User: The target is the barrier-to-autointegration factor-like protein of Mercenaria mercenaria.

Target sequence: MPSKKVKKFASEPVGNKHVSEVGGIGEKFGKQLEEEDYEYAKDLLIEFMRLGETERRFKRFLGKLLPRANTKHIQDCYESVAGWCDNYPKEKYLLLYPKHESEE

Starting antibody Fv, numbered sequentially along each chain: VH: EVQLVESGGGLVQPGRSLRLSCAASGFILKYYLMHWVRQVPGKGLEWVSGIEPISGDTGYVKSVKGRFTISRDNAKNSLYLQMNSLRAEDTALYYCVKQKITSSGRYGLDSWGQGTLVTVSS VL: DIQMTQSPSTLSASVGDRVTITCRASQSIKNYLAWYQQKPGKAPKFLIYKAKKLQRGTPSRFSGSGDGTEFSLTISSLQPDDFATYYCLEYVNLPFTFGQGTKVEIK

Folding the sequences together gives this model.
């Protein structure tokens, strides 16, 4: 069963949420991601999409940035971003392609 | 596991054309700012061209503008540099380069290929 | 276009020395400056960005400073692996500009 944090993240708009609001990412791992320039939860969403929404690639990416994270941390983070993308198919493209429709 | 593999270099006469290719793996190329950087053997680095993620807007160093065209093929996950009207001063090792970017900003050129050598000589 | 002037062109040093390389921009580039290390026959290695921030894998003996137009790269205690050529890069907007390079060689 996904954790409460995973379910909450995947069911809400991402906005400018801090990366520590992503399931599996607490204060310690959030600071480590900030050091790598992934300060916002949307940074992980965008990176997940840039990796082709591929579980293997995303988990490898996380493992490099968070060497002390265990498999549960990595799984929860993956489930959070994948679940969000499933629930917000239009909004995920807006993260990659901001404001193009409004400029037409 | 980001990899960038350049190809298409060789010996060519002045005034002729070459097309360089760069096969990218481990990421989706169109979502990054991608660049060509060149280096004359034994000399410094020179930025040549870049292509913006998504929009495909391009930029060029003054000396190649109008002669070189950067492009990408998203289906093949590949970057190209079409080099027309080649000159002796275009002789260099050409690198395919990825820029680090996040939603918060753009950063340095973090991933480099090993380069492909272009020699322009009569 | 932005001009980048890097100095010195060549620097002779011994293991253990503190070395400093400078880079000057012709106009403000804020903190959009990166540093690269290159050894013969190899692609450049990404060391520092945002003028001061170490890329993952960059040894802590490296540090960057500066903002605006004047920047420096410091190696606090030079190691044998640090003999190389160093380049700064401004990455404000296309086109980008490299400094001409600083060769750090053994004394």
């Amino acid at each position: 069963m996904p954790s409460k944090k995973v379910k909450k993240f995947a069911s809400e708009p991402v906005g400018n949420k801090h990366v520590s609001e992503v399931g599996g990412i607490g204060e310690k791992f959030g600071k480590q991601l900030e050091e790598e320039d992934y300060e916002y939860a949307k940074d992980l969403l965008i990176e997940f999409m840039r990796l082709g929404e591929t579980e293997r690639r995303f988990k490898r990416f996380l493992g490099k940035l968070l060497p002390r994270a265990n498999t549960k941390h990595i799984q929860d983070c993956y489930e959070s971003v994948a679940g969000w993308c499933d629930n917000y198919p239009k909004e995920k493209y807006l993260l990659l392609y901001p404001k193009h429709e409004s400029e037409e | 596991e980001v990899q960038l593999v350049e190809s298409g270099g060789g010996l060519v006469q002045p005034g002729r054309s070459l097309r360089l290719s760069c096969a990218a793996s481990g990421f989706i190329l169109k979502y990054y700012l991608m660049h060509w950087v060149r280096q004359v053997p034994g000399k410094g680095l020179e930025w040549v061209s870049g292509i913006e993620p998504i929009s495909g807007d391009t930029g060029y160093v003054k000396s190649v503008k109008g002669r070189f065209t950067i492009s990408r093929d998203n289906a093949k996950n590949s970057l190209y540099l079409q080099m027309n009207s080649l000159r002796a001063e275009d002789t260099a090792l050409y690198y395919c380069v990825k820029q680090k970017i996040t939603s918060s900003g753009r950063y340095g050129l973090d991933s480099w290929g090993q380069g492909t050598l272009v020699t322009v000589s009569s | 276009d932005i001009q980048m002037t890097q100095s010195p062109s060549t620097l002779s040093a011994s293991v253990g020395d503190r070395v400093t390389i400078t880079c000057r921009a012709s106009q403000s580039i804020k903190n959009y400056l990166a540093w690269y290390q290159q050894k013969p026959g190899k692609a450049p290695k990404f060391l520092i960005y945002k003028a001061k921030k170490l890329q993952r894998g960059t040894p802590s003996r490296f540090s960057g400073s500066g903002d605006g137009t004047e920047f420096s790269l410091t190696i606090s205690s030079l190691q044998p692996d640090d003999f190389a050529t160093y380049y700064c890069l401004e990455y404000v907007n296309l086109p980008f500009t490299f400094g001409q390079g600083t060769k750090v060689e053994i004394k």

Reply: Every structure and outcome here is predicted, and none rests on a measurement.

User: The first round is heavy Ile54→Met/Ser103→Thr. What happens?

Reply: Heavy Ile54 rests against target Tyr97, while heavy Ser103 touches target Lys42 and hydrogen-bonds to target Asp43 through backbone and side chain. The modelled interaction gets much weaker, so the starting design remains the parent. No reliable binding arrangement emerges to explain why.

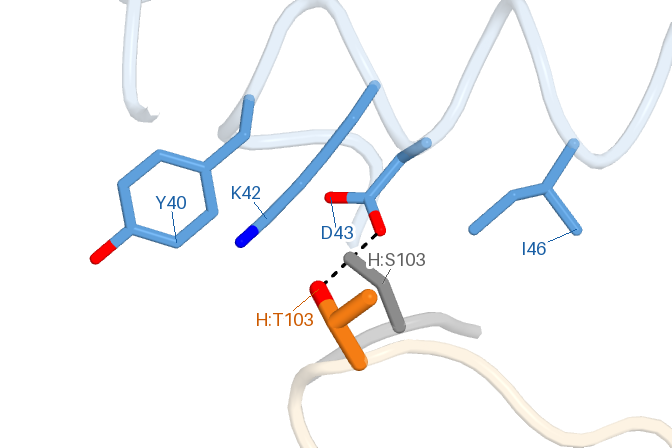
Heavy Ser103→Thr, with the old side chain gray, the new one orange, and target Tyr40, Lys42, Asp43 and Ile46 blue. The close-ups each come from a single predicted structure, whose polar contacts are dashed; the text goes by what most predictions agree on, which may be fewer bonds.

User: What about heavy Ile101→Phe/light Asn93→Lys?

Reply: Heavy Ile101 lies against target Arg50 and hydrogen-bonds to it through the backbone; light Asn93 has no stable partner. The modelled interaction becomes much stronger, making this the parent. Contacts at both positions are unchanged, leaving the gain unexplained and neither substitution singled out.

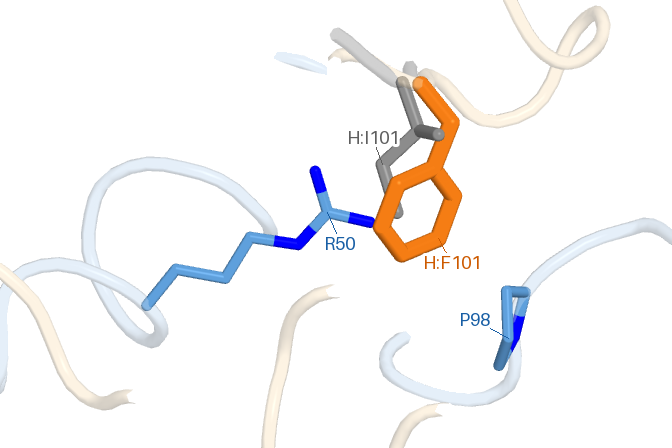
Heavy Ile101→Phe beside target Arg50 and Pro98.

User: And heavy Gly105→Ser?

Reply: This glycine makes no lasting target contact. Replacing it greatly weakens the modelled interaction. Serine finds no partner either, and although some contacts form elsewhere, heavy Ile28 loses target Arg50. The loop may need a backbone shape that glycine adopts more easily.

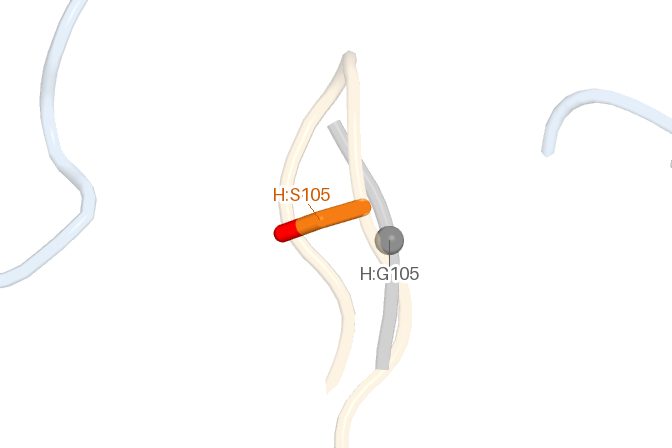
Heavy Gly105→Ser, with no target residue near enough to draw.

User: What does heavy Phe101→Tyr/Ser103→Tyr do?

Reply: Heavy Phe101 meets target Arg50, and heavy Ser103 holds target Lys42 and Asp43. The modelled interaction is far weaker, with no dependable placement of the antibody. Crowding at the small serine's site is plausible, but either tyrosine could be responsible.

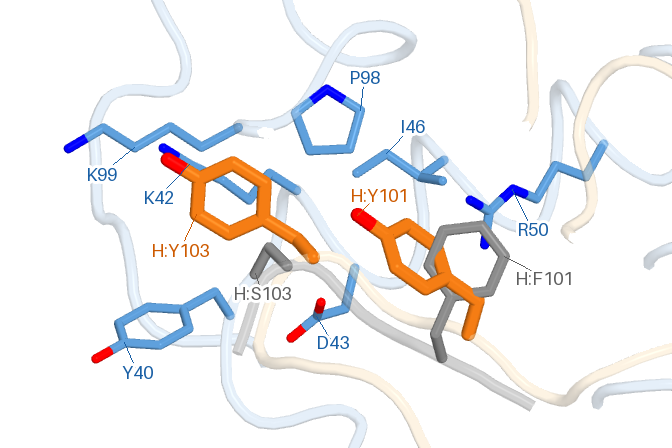
Heavy Phe101→Tyr/Ser103→Tyr among target Lys42, Asp43, Arg50 and Pro98.

User: How about heavy Ile54→Val/Arg106→Gly/Tyr107→Ala?

Reply: These residues touch target Tyr97, His100 and Asp37, respectively. A much weaker modelled interaction follows. The complex has no trustworthy predicted arrangement, perhaps because shortening these side chains together removes too much contact surface.

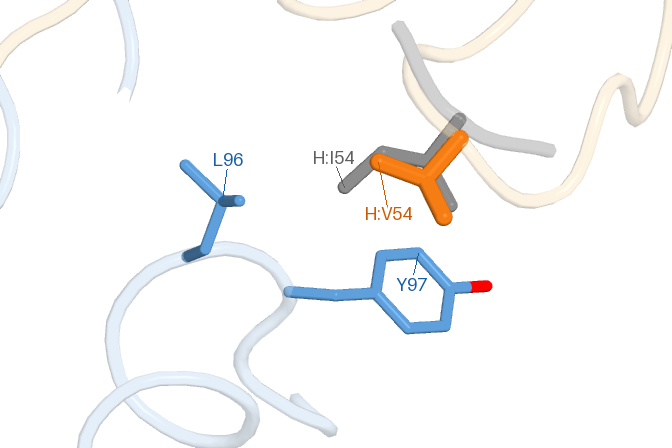
Heavy Ile54→Val near target Leu96 and Tyr97.

User: And heavy Arg106→Tyr?

Reply: The arginine leans on target His100. With tyrosine, the modelled interaction weakens sharply. The ring settles on target Pro98 instead, and heavy Lys100 loses contacts with target Glu36 and Asp37. Arginine's reach and hydrogen-bonding tip may suit this target loop better.

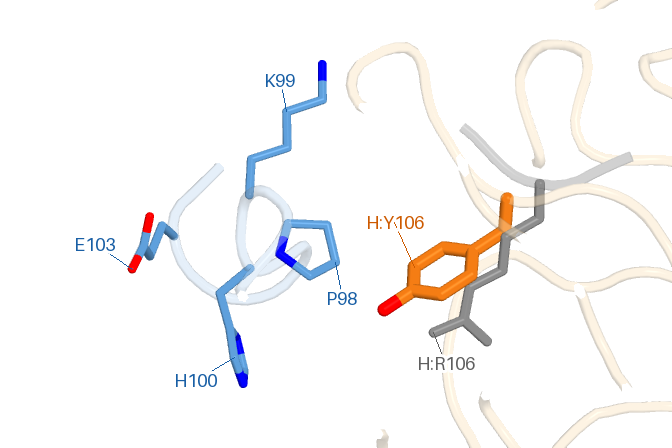
Heavy Arg106→Tyr with target Pro98, Lys99 and His100.

User: What comes of heavy Tyr32→Gln?

Reply: The tyrosine hydrogen-bonds to target Glu47 and lies against target Arg50. The modelled interaction gets stronger, and this becomes the parent. Glutamine keeps only the arginine contact, but heavy Tyr31 gains target Tyr93, and heavy Leu33 and Arg106 reach target Pro98. A slimmer side chain may let the loops settle closer.

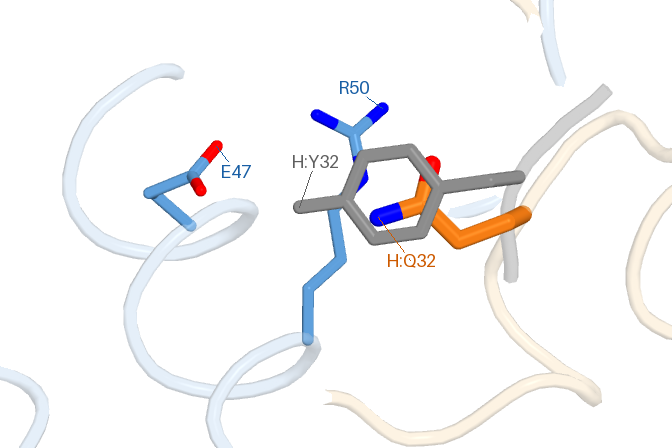
Heavy Tyr32→Gln beside target Glu47 and Arg50.

User: What about heavy Phe101→Ile/Ser103→Thr?

Reply: Heavy Phe101 now touches target Arg50 and Pro98; heavy Ser103 still holds target Lys42 and Asp43. This round leaves the modelled interaction much weaker. Both replacements keep those contacts, and threonine adds target Ile46, but heavy Leu33 and Arg106 lose target Pro98. Threonine's extra methyl may shift the loop, though its effect is not isolated.

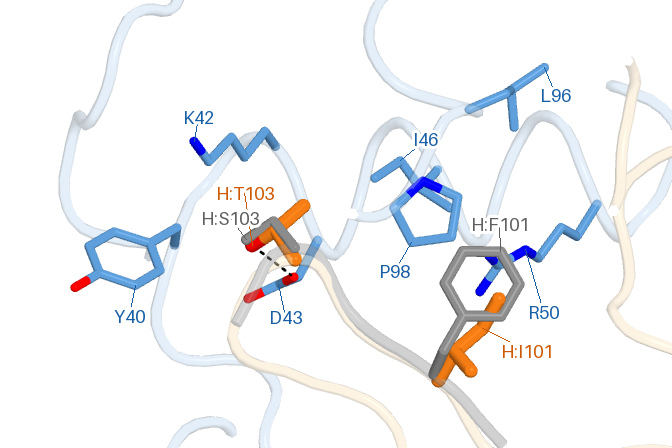
Heavy Phe101→Ile/Ser103→Thr among target Asp43, Ile46, Arg50 and Pro98.

User: And heavy Pro53→Gly/Arg106→Lys?

Reply: Both residues touch target Pro98, and the arginine hydrogen-bonds to target His100 and the target Lys99 backbone. The modelled interaction weakens. Glycine loses contact and lysine keeps only target Pro98, suggesting that these positions supply shape and hydrogen bonds beyond positive charge.

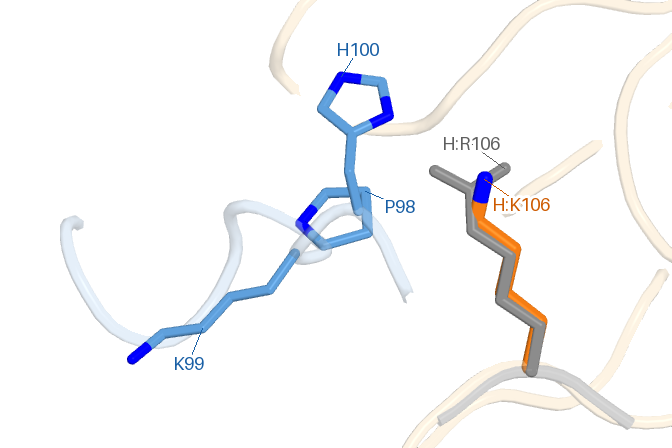
Heavy Arg106→Lys with target Pro98, Lys99 and His100.

User: How does heavy Arg106→Pro/light Tyr32→His fare?

Reply: The arginine spans target Pro98 to His100, and the tyrosine meets target Glu101. The modelled interaction stays about the same, and the parent is kept. Proline only grazes target Lys99 and histidine has no stable partner, so the contacts do not explain this tolerance.

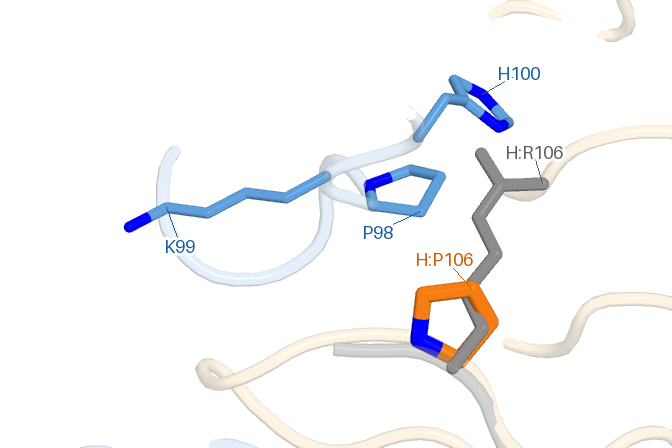
Heavy Arg106→Pro near target Pro98, Lys99 and His100.

User: What about light Val92→Tyr?

Reply: The valine just brushes target Glu101. There is little change in the modelled interaction, so the parent stays. Tyrosine rests on target Ser102, a contact possibly too peripheral to matter.

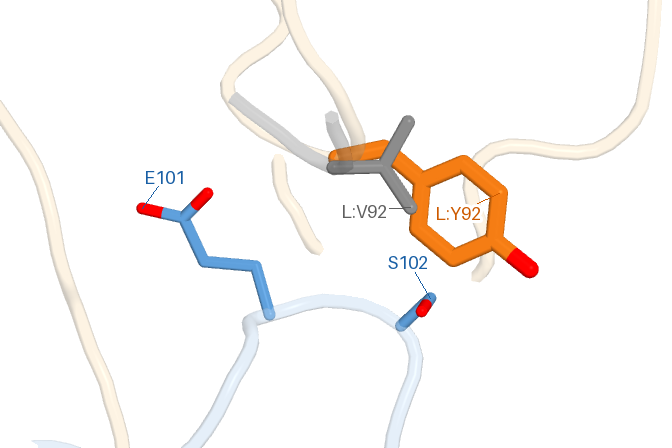
Light Val92→Tyr beside target Glu101 and Ser102.

User: And heavy Ile28→Asp/Ser103→Gln?

Reply: Heavy Ile28 covers target Arg50 and Gly52, sharing a backbone hydrogen bond with the former; heavy Ser103 engages target Lys42 and Asp43. The modelled interaction turns far weaker. The backbone bonds survive, but the isoleucine's packing and the serine's side-chain bond disappear. Either loss could contribute.

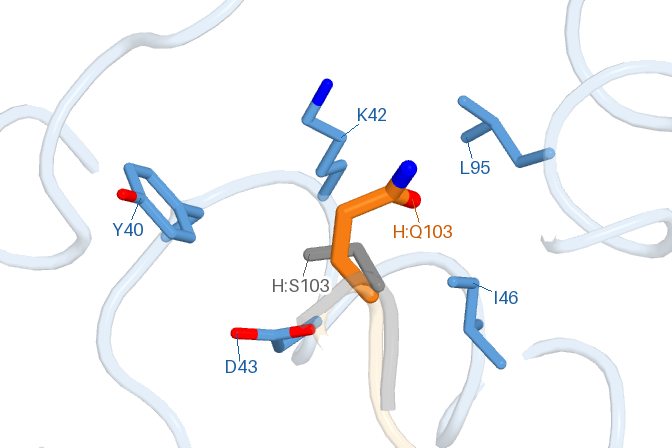
Heavy Ser103→Gln among target Lys42, Asp43 and Ile46.

User: What happens with heavy Lys30→Gly/heavy Lys100→Met/light Val92→Tyr?

Reply: Heavy Lys30 has no regular partner, heavy Lys100 forms a salt bridge with target Asp37, and light Val92 skims target Glu101. The modelled interaction strengthens, giving a new parent. Glycine and methionine make no lasting contact, tyrosine grazes target Ser102, and heavy Phe101 gains target Ile46. The bridge may be dispensable because light Lys50 and Lys53 already pair with that aspartate. Tyrosine alone changes little, but no single substitution can take the credit.

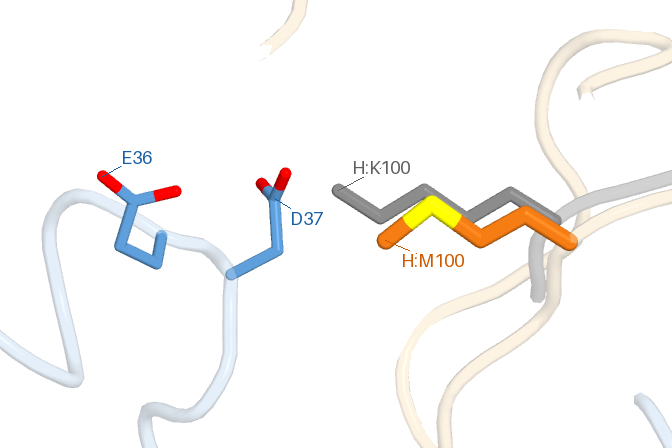
Heavy Lys100→Met near target Glu36 and Asp37.

User: How about heavy Arg106→Pro/light Tyr92→Val/light Lys93→Asn?

Reply: The arginine lies along target Pro98 to His100, the tyrosine brushes target Ser102, and the lysine has no steady partner. The result is a weaker modelled interaction. Proline and asparagine make only glancing contacts, and valine no stable one. Since proline is tolerated in an earlier round, the light reversions may contribute.

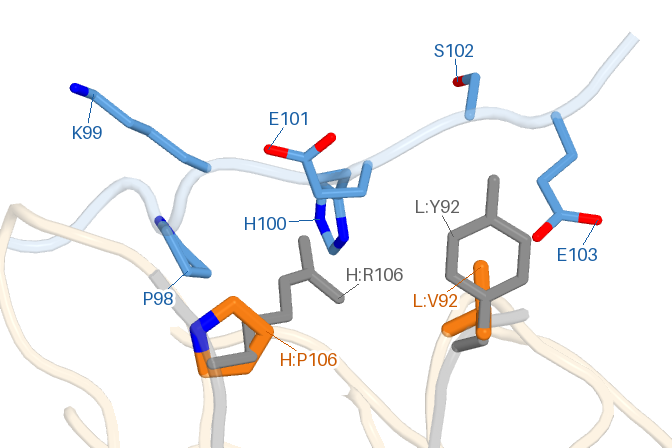
Heavy Arg106→Pro/light Tyr92→Val along target Pro98 to Glu103.

User: And heavy Thr102→Asp?

Reply: The threonine sits against target Asp37. The modelled interaction gets much weaker. The new carboxylate lies close to target Asp43, so repulsion between like charges is the likely cause.

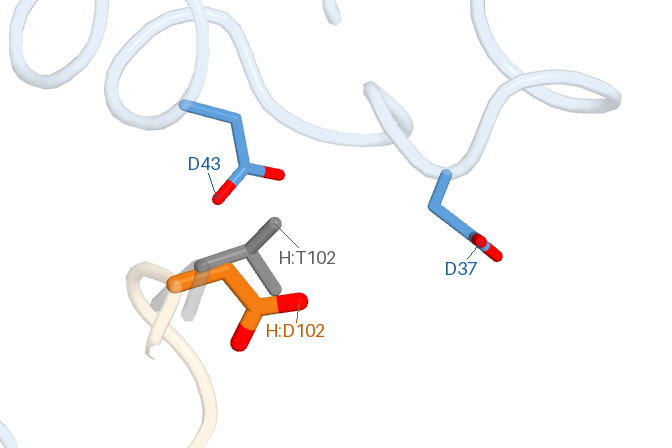
Heavy Thr102→Asp with target Asp37 and Asp43.

User: What does heavy Gly26→Gln/heavy Pro53→Tyr/light Tyr32→Asn do?

Reply: The glycine skims target Leu51 and Arg57, the proline touches target Pro98, and light Tyr32 hydrogen-bonds to target Glu101. The modelled interaction comes out weaker. Glutamine bonds to target Arg57 and heavy Tyr53 to the target Leu96 backbone, but asparagine loses contact and heavy Phe101 leaves target Ile46 and Pro98. The lost packing may outweigh the new bonds.

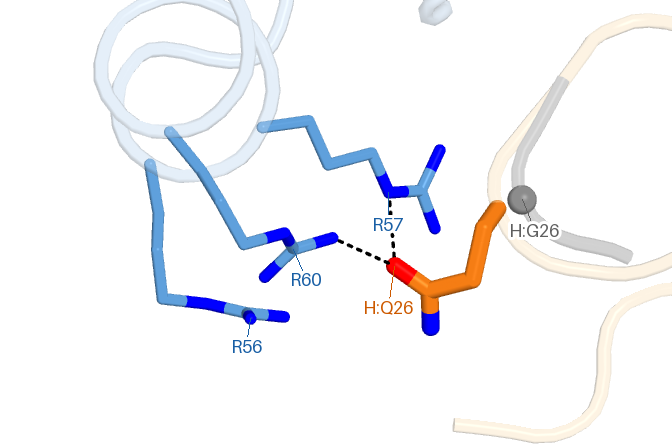
Heavy Gly26→Gln near target Arg56, Arg57 and Arg60.

User: What about heavy Ser55→Ala/Phe101→Ser?

Reply: Heavy Ser55 grazes target Tyr97; heavy Phe101 touches target Ile46, Leu96 and Pro98, with a backbone bond to target Arg50. The modelled interaction is essentially unchanged, and the parent stays. Alanine still grazes its neighbour, while heavy Ser101 keeps the backbone bond and adds a side-chain bond to that arginine, possibly offsetting the lost ring.

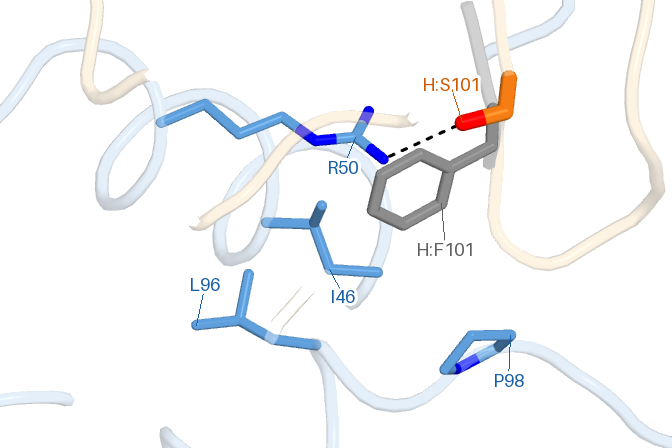
Heavy Phe101→Ser among target Ile46, Arg50, Leu96 and Pro98.

User: Which design is best overall, and what does this target want?

Reply: The best carries heavy Lys30→Gly/Tyr32→Gln/Lys100→Met/Ile101→Phe and light Val92→Tyr/Asn93→Lys, with a modelled interaction much stronger than at the start.

Its sequence: VH: EVQLVESGGGLVQPGRSLRLSCAASGFILGYQLMHWVRQVPGKGLEWVSGIEPISGDTGYVKSVKGRFTISRDNAKNSLYLQMNSLRAEDTALYYCVKQMFTSSGRYGLDSWGQGTLVTVSS VL: DIQMTQSPSTLSASVGDRVTITCRASQSIKNYLAWYQQKPGKAPKFLIYKAKKLQRGTPSRFSGSGDGTEFSLTISSLQPDDFATYYCLEYYKLPFTFGQGTKVEIK

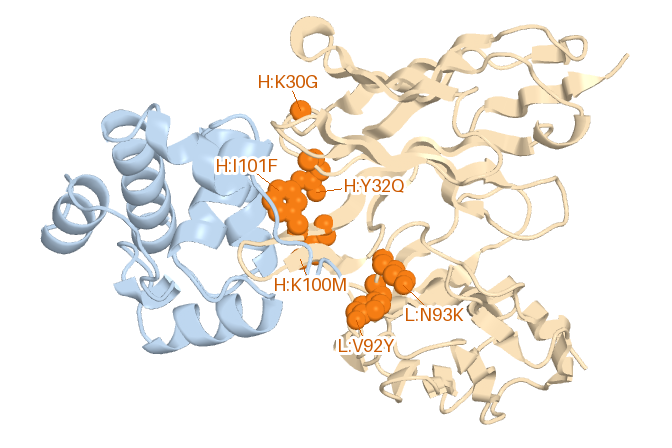
The final complex, with the target pale blue, the binder pale orange and substituted side chains as orange spheres.

The predictions favor covering three areas. Around target Arg50, they favor backbone hydrogen bonds from heavy positions 28 and 101, nonpolar heavy Ile28, aromatic heavy Tyr31, and glutamine over tyrosine at heavy 32. Heavy 101 accommodates phenylalanine for packing or, apparently, serine for hydrogen bonding.

At the target's acidic Glu36, Asp37 and Asp43, the favored design offers positive or hydroxyl-bearing side chains: heavy Thr102 and a small heavy Ser103, plus light Tyr49, Lys50, Lys53 and Arg56, although these light positions are never varied.

Along target Leu96 to Glu101, it offers nonpolar packing from heavy Leu33, Pro53 and Ile54, and hydrogen bonds from heavy Arg106 and light Tyr32, a pair that tolerates one joint replacement.

The predictions argue against negative charge at heavy 102, serine for heavy Gly105 and tyrosine at heavy 106. Every design that enlarges heavy Ser103 also has a much weaker modelled interaction, though each carries another substitution.